The target is fungal cytochrome c oxidase subunit 12, a mitochondrial protein: MADQENSPLHTVGFDARFPQQNQTKHCWQSYVDYHKCVNMKGEDFAPCKVFWKTYNALCPLDWIEKWDDQREKGIFAGDINSD

The starting antibody Fv is: VH: QVQLQESGPGLVKPSETLSLTCAVSGYSISSLFLAGWIRQPPGKGLEWIGSILGSGFTYYNPSLKSRVTISVDTSKNQFSLKLSSVTAADTAVYYCAGIPDYLGLFDNWGQGTLVTVSS VL: QSVLTQPPSVSAAPGQKVTISCSGSSSKLSLADISWYQQLPGTAPKRLIYDDSKRPSGIPDRFSGSKSGTSATLGITGLQTGDEADYYCGTKIGGSVAVFGGGTKLEIK

Computed backbone of the complex, before any changes:
């Protein structure tokens, strides 16, 4: 199996002393990508599932609950409605 | 082949801290390895306590979160559980478990260790 | 978070077949992958099924899994007395929270 430490999250400026920073960015990006995907394609569009699985696995529950609440209230900062 | 083994005291007094260690062999705990603790009271079902990635990122059962600390020591290839302020309700078999790919659910389980909370 | 509901017990005769259900109340469970575990008396759980329907190496094909919406099913054919065990469904939901069903005791009579 390939070394997962070489994932796309290891970009310019990556600092190996703080590996949790990459997982936080990956969590956030997957959360945004999921909601953007379902807003564009609908909740039944199977290819969105990979983003759901990723953020579901990486993001702390408290963060997900906060972001879900913010989206419901229309104050979420992430760009989930772009075209 | 990945093997996990729990260790720690089998008897803990009420109000004290339950402390367990899980040793992993046959695989190095990488930053993407998901390690977890699950308990089972006698005659009852499985209850997930919490998990940790090899990177140190932790996830806790909301019902236990205030009393649980999970940590990992990659240099020893071990991870640990501390559960504070225990009562008789915490008597259970405690399992450690892991999976090399964090997207899945636990593949490999230790044999389990009974921890009894009693005066 | 969602509760996974299983029947408390099922029974069947040797050689027969049985199904064990696992249902969740949250619509988000349609996105989650279901695993199944066998726990023989006095032993640790052993994963029988992952990703709803896949078998790990070494698990015989008389164990099968399926999922439709928020409901999953474990099927066991050719029942043997050694299949007498507790069976749990499990999944991960938000925040890498692992959730297990209450377990189903399979009795071979």
């Amino acid at each position: 199996m390939a070394d997962q430490e070489n994932s796309p999250l290891h970009t310019v400026g990556f600092d190996a002393r703080f590996p949790q920073q990459n997982q936080t960015k990956h969590c956030w990006q997957s959360y945004v990508d999921y909601h953007k995907c379902v807003n564009m394609k609908g909740e039944d569009f199977a290819p969105c599932k990979v983003f759901w699985k990723t953020y579901n696995a990486l993001c702390p529950l408290d963060w997900i609950e906060k972001w879900d609440d913010q989206r419901e209230k229309g104050i979420f900062a992430g760009d989930i409605n772009s075209d | 082949q990945v093997q996990l083994q729990e260790s720690g005291p089998g008897l803990v007094k009420p109000s004290e801290t339950l402390s367990l260690t899980c040793a992993v062999s046959g695989y190095s705990i990488s930053s993407l390895f998901l390690a977890g603790w699950i308990r089972q009271p006698p005659g009852k079902g499985l209850e997930w306590i919490g998990s940790i990635l090899g990177s140190g990122f932790t996830y806790y059962n909301p019902s236990l979160k205030s009393r649980v600390t999970i940590s990992v020591d990659t240099s020893k290839n071990q991870f640990s559980l501390k559960l504070s302020s225990v009562t008789a309700a915490d008597t259970a078999v405690y399992y450690c478990a892991g999976i090399p790919d964090y997207l899945g659910l636990f593949d490999n389980w230790g044999q389990g260790t009974l921890v009894t909370v009693s005066s | 978070q969602s509760v996974l509901t299983q029947p408390p017990s099922v029974s069947a005769a040797p050689g027969q077949k049985v199904t064990i259900s696992c249902s969740g109340s949250s619509s988000k469970l349609s996105l989650a992958d279901i695993s199944w575990y066998q726990q023989l008396p006095g032993t640790a759980p052993k994963r029988l099924i992952y990703d709803d329907s896949k078998r790990p190496s070494g698990i015989p094909d008389r164990f099968s899994g399926s999922k439709s919406g928020t409901s999953a099913t474990l099927g066991i054919t050719g029942l043997q007395t050694g299949d007498e065990a507790d069976y749990y469904c499990g999944t991960k939901i938000g925040g890498s929270v692992a959730v297990f069903g209450g377990g189903t005791k399979l009795e071979i009579k």

The site is mostly helical, running through target Gln20, Gln23, Tyr34, Lys49 and Trp52 to Leu58, with loop residues Asp44, Cys59 and Pro60 nearby. Initially, VH covers the glutamines and Leu58, while VL faces Lys49 through Ala57. Antibody residues are labelled VH or VL and numbered sequentially along each chain; unlabelled residues outside mutation names are the target's. Every structure and outcome here comes from comparing computed models, with nothing measured.

## Step 1: VH Ser31Arg/Phe57Ser

With VH Ser31Arg/Phe57Ser, predicted affinity falls sharply from the start. VH Ser31 grazed target Gln23, while VH Phe57 rested against Gln20, Pro60 and Trp63. The variant cannot be placed reliably, so lost aromatic packing and a crowded arginine are only possible explanations.

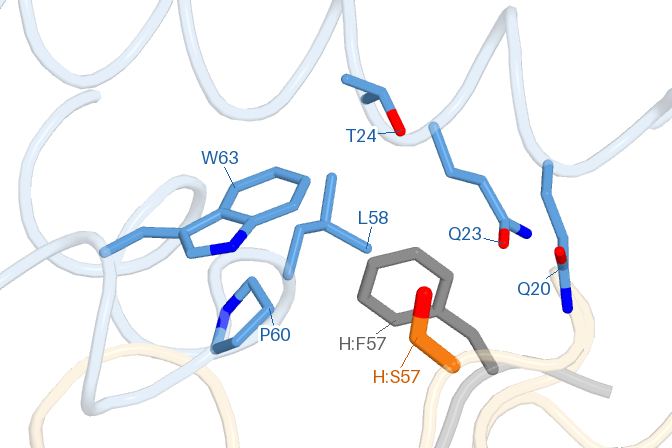
VH Phe57Ser overlaid on the earlier pose near target Gln20, Pro60 and Trp63, with the old side chain gray, the new one orange and target residues blue. Throughout, dashed lines are the polar contacts of just the one model drawn; the text follows the consensus of the predictions, so the two can differ.

## Step 2: VH Tyr59Leu, VL Asp33Pro

Combining VH Tyr59Leu with VL Asp33Pro gives a much poorer predicted binder. VH Tyr59 lay against target Leu58 and hydrogen-bonded to its backbone; VL Asp33 formed salt bridges with Lys49 and Lys53. Neither replacement can make those polar contacts, and no dependable pose emerges. The start remains the current lead.

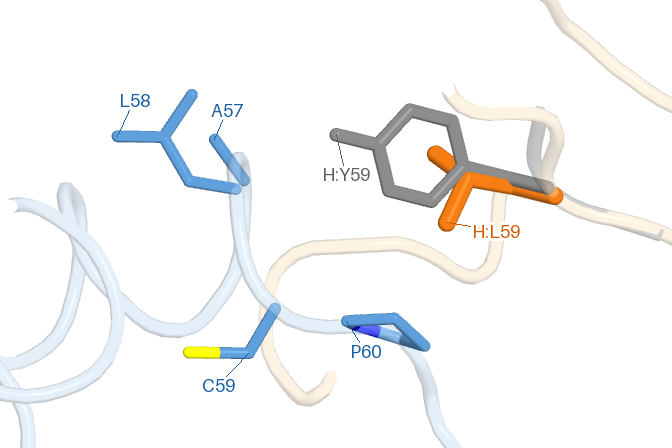
VH Tyr59Leu overlaid on the earlier pose beside target Ala57 through Pro60.

## Step 3: VH Leu32Asp/Phe57Asn

With VH Leu32Asp/Phe57Asn, the modelled interface improves. In CDR-H1, VH Asp32 hydrogen-bonds to target Gln23, which leucine only brushed. In CDR-H2, VH Asn57 gives up the ring's contacts with Pro60 and Trp63, but keeps touching Gln20 and hydrogen-bonds to both glutamines.

Glutamine amides both donate and accept hydrogen bonds, so polar partners plausibly suit them, enough to offset a lost salt bridge between VH Lys65 and Asp62. Both mutations enter the current lead.

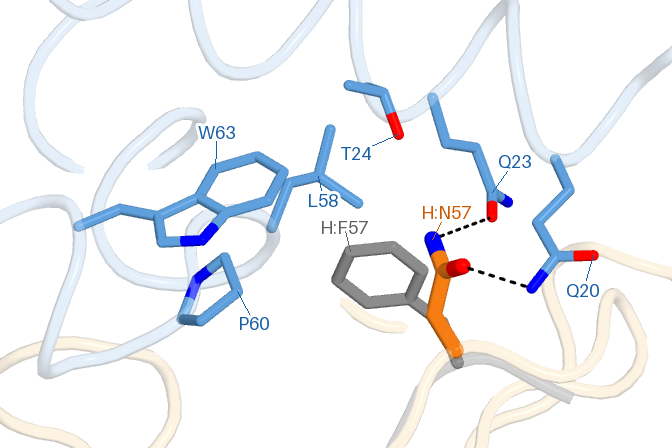
VH Phe57Asn with target Gln20, Gln23, Pro60 and Trp63.

## Step 4: VH Ser55His/Tyr59Leu

VH Ser55His/Tyr59Leu is strongly disfavored by the calculation. VH Ser55 sat against target Gln20 and hydrogen-bonded to Gln23, a fit histidine may be too large to copy. Leucine again removes the VH Tyr59 hydroxyl that could bond to the Leu58 backbone. The pose is too uncertain to show new contacts.

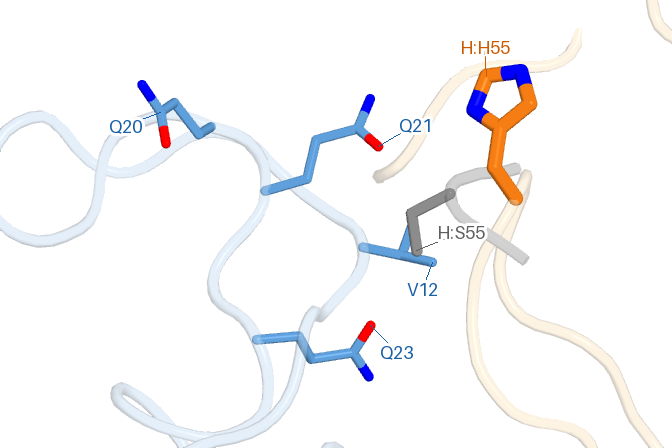
VH Ser55His near target Gln20, Gln21 and Gln23.

## Step 5: VL Asp33Val/Lys92Gly

VL Asp33Val/Lys92Gly is predicted to bind far more weakly, and its placement is unreliable. Valine cannot pair with target Lys49 and Lys53 as aspartate did. VL Lys92 bonded to Asn56 through its backbone, which glycine retains, though with more flexibility. Lost charge pairing is a reasonable but unproven suspect.

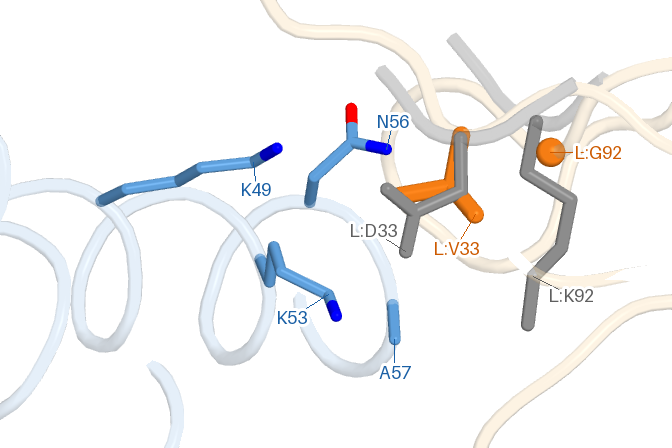
VL Asp33Val/Lys92Gly overlaid on the earlier pose near target Lys49, Lys53 and Asn56.

## Step 6: VH Ser55Tyr/Leu103Ile

Predicted affinity falls with VH Ser55Tyr/Leu103Ile. VH Tyr55 finds no lasting contact where serine engaged both target glutamines. VH Asp32 also loses its bond to Gln23, although VH Leu53 now leans on that residue. In CDR-H3, VH Ile103 skims Lys53, Thr54 and Ala57 just as leucine did, so the disturbed glutamine contacts seem the likelier cause.

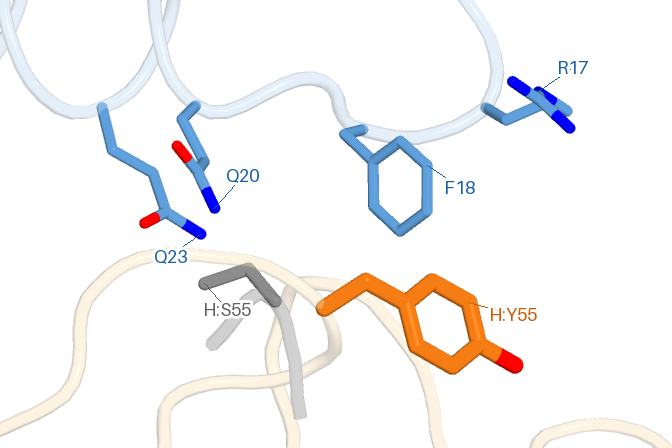
VH Ser55Tyr near target Phe18, Gln20 and Gln23.

## Step 7: VL Ser30Arg/Ile93Leu

VL Ser30Arg/Ile93Leu is predicted to bind more tightly. In CDR-L1, VL Ser30 had no stable partner, whereas the long, positive arginine reaches target Asp44 to form a salt bridge. VL Leu93 lightly touches Trp52 and Asn56; isoleucine only brushed Asn56.

VL Leu31 also gains packing on Tyr34, and VL Lys67 no longer sits near the like-charged Lys49, though VL Lys92 loses its backbone bond to Asn56. Better charge matching probably contributes. Both mutations join the current lead.

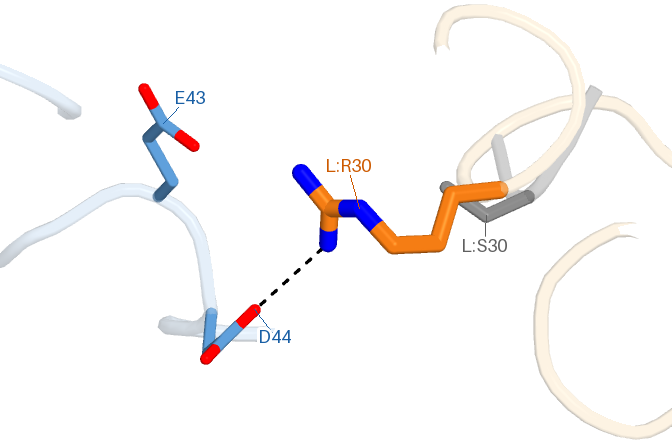
VL Ser30Arg with target Glu43 and Asp44.

## Step 8: VH Gly56Arg, VL Ser96Val

The modelled interface deteriorates badly with VH Gly56Arg and VL Ser96Val. VH Gly56 only grazed target Gln20. VL Ser96 hydrogen-bonded to the backbones of Asn56 and Ala57 and nestled against Ala57. Valine lacks serine's hydroxyl, and arginine might strain CDR-H2, but there is no trustworthy pose to confirm either idea.

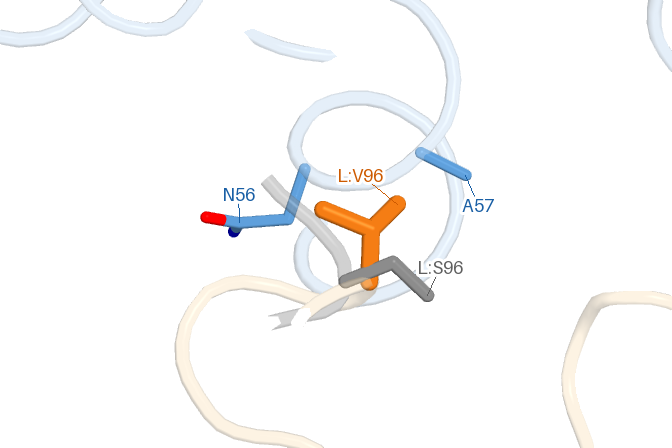
VL Ser96Val beside target Asn56 and Ala57.

## Step 9: VH Ser55Leu/Tyr59Gly

VH Ser55Leu/Tyr59Gly is a far poorer predicted binder. Neither new residue holds a contact, so serine's grip on the target glutamines and tyrosine's on Leu58 disappear. VH Asn57 trades its Gln23 bond for the Leu58 backbone, and VL Ser96 loses contacts with Asn56 and Ala57. New contacts from VH Leu53 and VL Lys92 apparently cannot compensate.

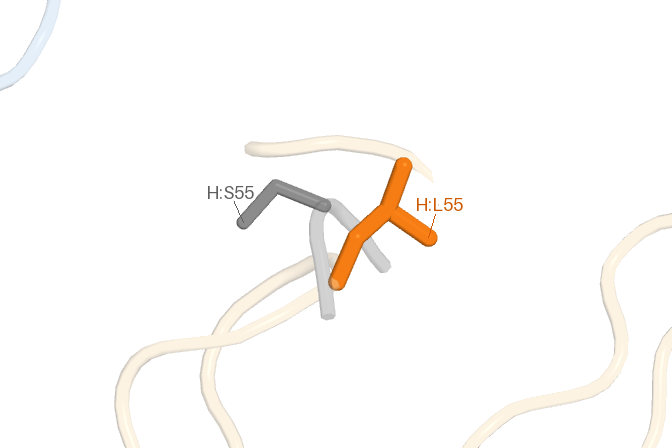
VH Ser55Leu, with the old binder overlaid on the new pose and no target residue close enough to draw.

## Step 10: VH Leu53Phe, VL Leu31Pro

Predicted affinity drops steeply with VH Leu53Phe and VL Leu31Pro. The new ring presses on target Gln23, Ala57 and Leu58, more contact than leucine made, and VL Asp52 gains a salt bridge to Lys49. However, VL Pro31 keeps Trp52 but loses Tyr34, and VH Tyr59 stops packing on Leu58. The established hydrophobic contacts may matter more than the added ones.

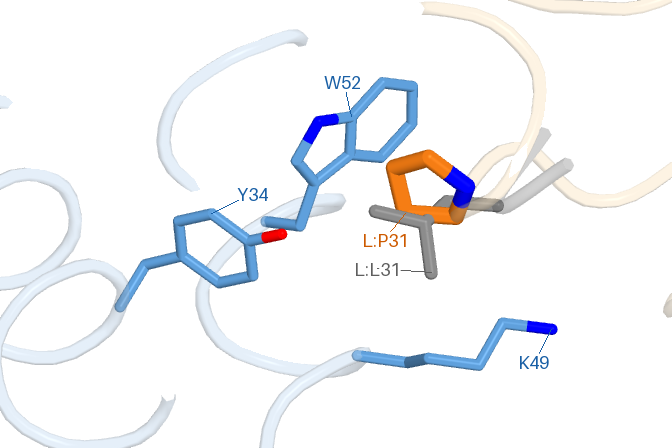
VL Leu31Pro with target Tyr34, Lys49 and Trp52.

## Step 11: VL Arg30Tyr/Ser96Gly

VL Arg30Tyr/Ser96Gly is disfavored by the calculation. Tyrosine exchanges the salt bridge to target Asp44 for glancing contact with Tyr34 and Glu43. Glycine preserves the backbone bond to Asn56 but loses serine's bond and packing with Ala57. Either loss could outweigh a new hydrogen bond from VH Tyr102 to His26.

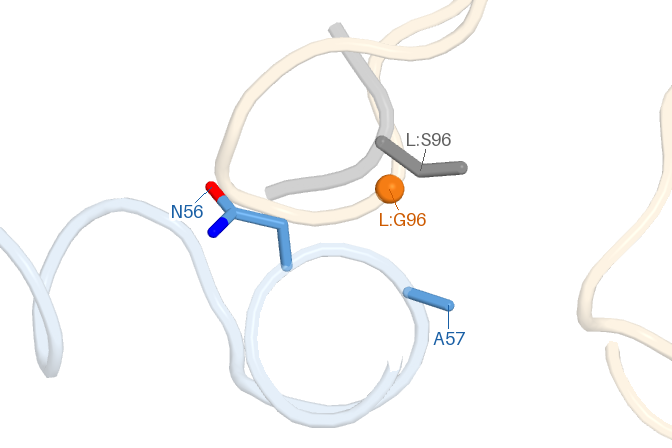
VL Ser96Gly beside target Asn56 and Ala57.

## Step 12: VH Leu53Asn, VL Leu31Ile

Together, VH Leu53Asn and VL Leu31Ile are predicted to bind much more weakly. VH Asn53 adds a hydrogen bond to target Gln23, and VL Ile31 keeps Tyr34 and Trp52 while adding packing and a backbone bond to Lys49. VH Tyr59 gains a bond to the Ala57 backbone but, as in step 10, stops packing on Leu58. Beyond that loss, the contacts explain little.

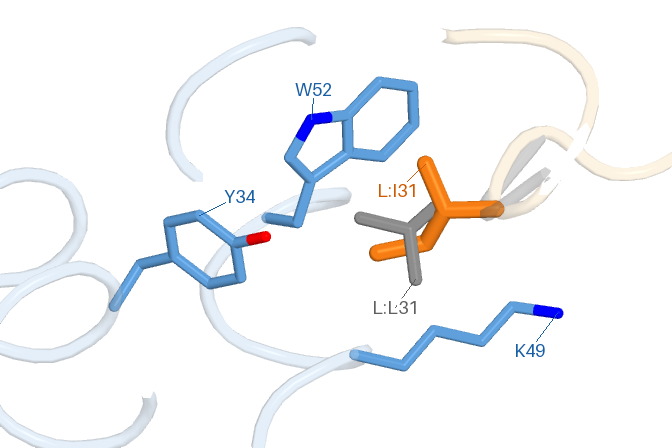
VL Leu31Ile with target Tyr34, Lys49 and Trp52.

## Step 13: VH Gly56Glu, VL Leu93Ile

With VH Gly56Glu and the reversion VL Leu93Ile, the modelled interface deteriorates. VH Glu56 gains a backbone hydrogen bond to target Gln20, while VL Ile93 loses leucine's faint contact with Trp52. These small shifts do not clearly explain the result; perhaps CDR-H2 needs glycine's conformational freedom.

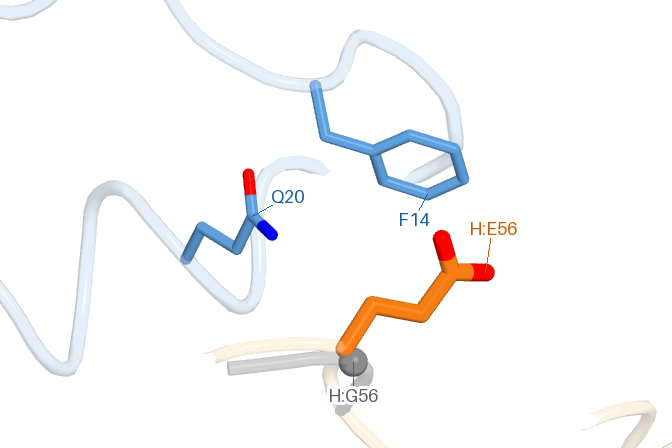
VH Gly56Glu near target Phe14 and Gln20.

## Step 14: VL Gly94Ser/Gly95Ala

VL Gly94Ser/Gly95Ala is heavily disfavored by the calculation. VL Ser94 loses glycine's backbone bond to target Asn56. VL Ala95 still bonds to Asn56 and gains packing on Leu61, but releases the Cys59 backbone. VL Ser96 stops packing on Ala57, and VL Lys67 again approaches Lys49, offsetting perhaps a new VL Lys28 contact with Trp52. Even small side chains seem to reshape this close-fitting CDR-L3.

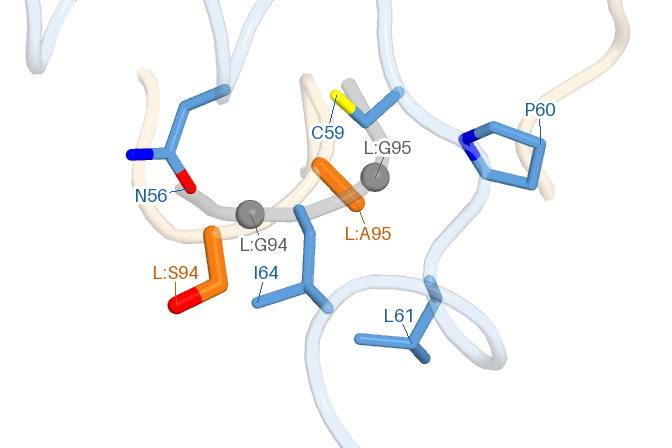
VL Gly94Ser/Gly95Ala with target Asn56, Cys59 and Leu61.

## Step 15: VL Leu31Phe/Gly95Met

Predicted affinity falls a long way with VL Leu31Phe/Gly95Met. Leucine fitted against target Tyr34 and Trp52, and glycine bonded to the Asn56 and Cys59 backbones. Both replacements are bulkier, but with no credible pose, crowding remains a guess.

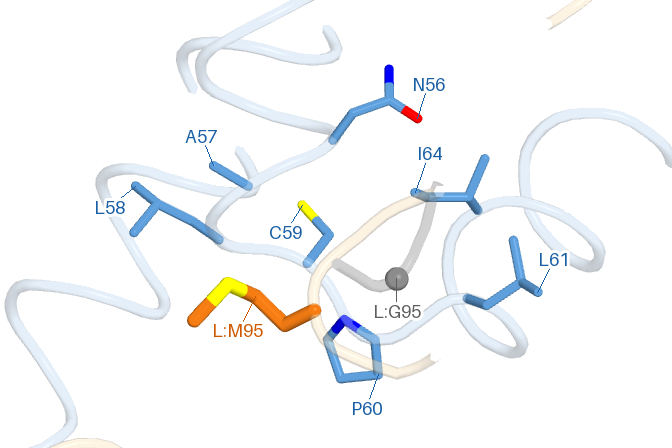
VL Gly95Met near target Asn56, Cys59, Leu61 and Ile64.

## What this target wants

The best design is the step 7 lead, carrying VH Leu32Asp/Phe57Asn and VL Ser30Arg/Ile93Leu: VH: QVQLQESGPGLVKPSETLSLTCAVSGYSISSDFLAGWIRQPPGKGLEWIGSILGSGNTYYNPSLKSRVTISVDTSKNQFSLKLSSVTAADTAVYYCAGIPDYLGLFDNWGQGTLVTVSS VL: QSVLTQPPSVSAAPGQKVTISCSGSSSKLRLADISWYQQLPGTAPKRLIYDDSKRPSGIPDRFSGSKSGTSATLGITGLQTGDEADYYCGTKLGGSVAVFGGGTKLEIK

It is a far better predicted binder than the start, though its interface is modelled with only moderate confidence.

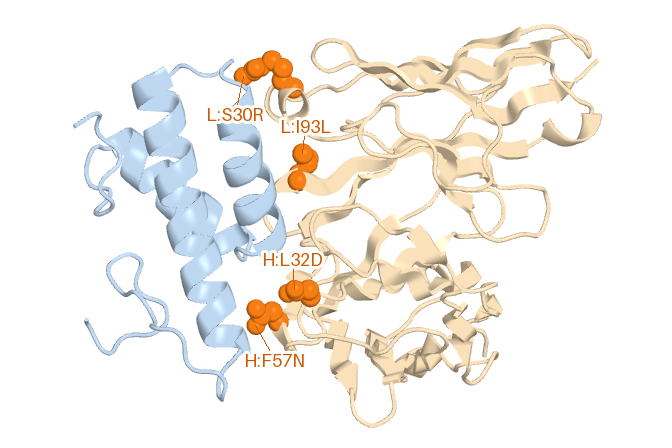
The final complex, with the target pale blue, the binder pale orange and side chains differing from the start as orange spheres.

Mutations always came in pairs, so individual preferences are inferences. Around target Gln20 and Gln23, the predictions favor compact polar residues, especially VH Ser55 and Asn57. VH Asp32 arrived with the latter, though in the final model CDR-H1 bonds to Gln23 through the VH Ser31 backbone.

They favor complementary charges on CDR-L1: positive VL Arg30 for target Asp44, and negative VL Asp33 for Lys49 and Lys53. Hydrophobic contact comes from VL Leu31 on Tyr34 and Trp52, VL Ala32 on Trp52, VH Leu103 on Thr54 and VH Tyr102 on Ala57 and Leu58. VH Tyr59 supplies both a ring and a hydroxyl for Leu58. Against Asn56, Ala57 and Cys59, the preference is for tiny residues that permit backbone bonding: VL Gly94, Gly95 and Ser96.

The predictions argue against enlarging VH Ser55, VH Gly56 or the CDR-L3 glycines, removing either CDR-L1 charge, or replacing VH Tyr59, VH Leu53 or VL Leu31. Added contacts tended to be disfavored when they came at the expense of existing ones.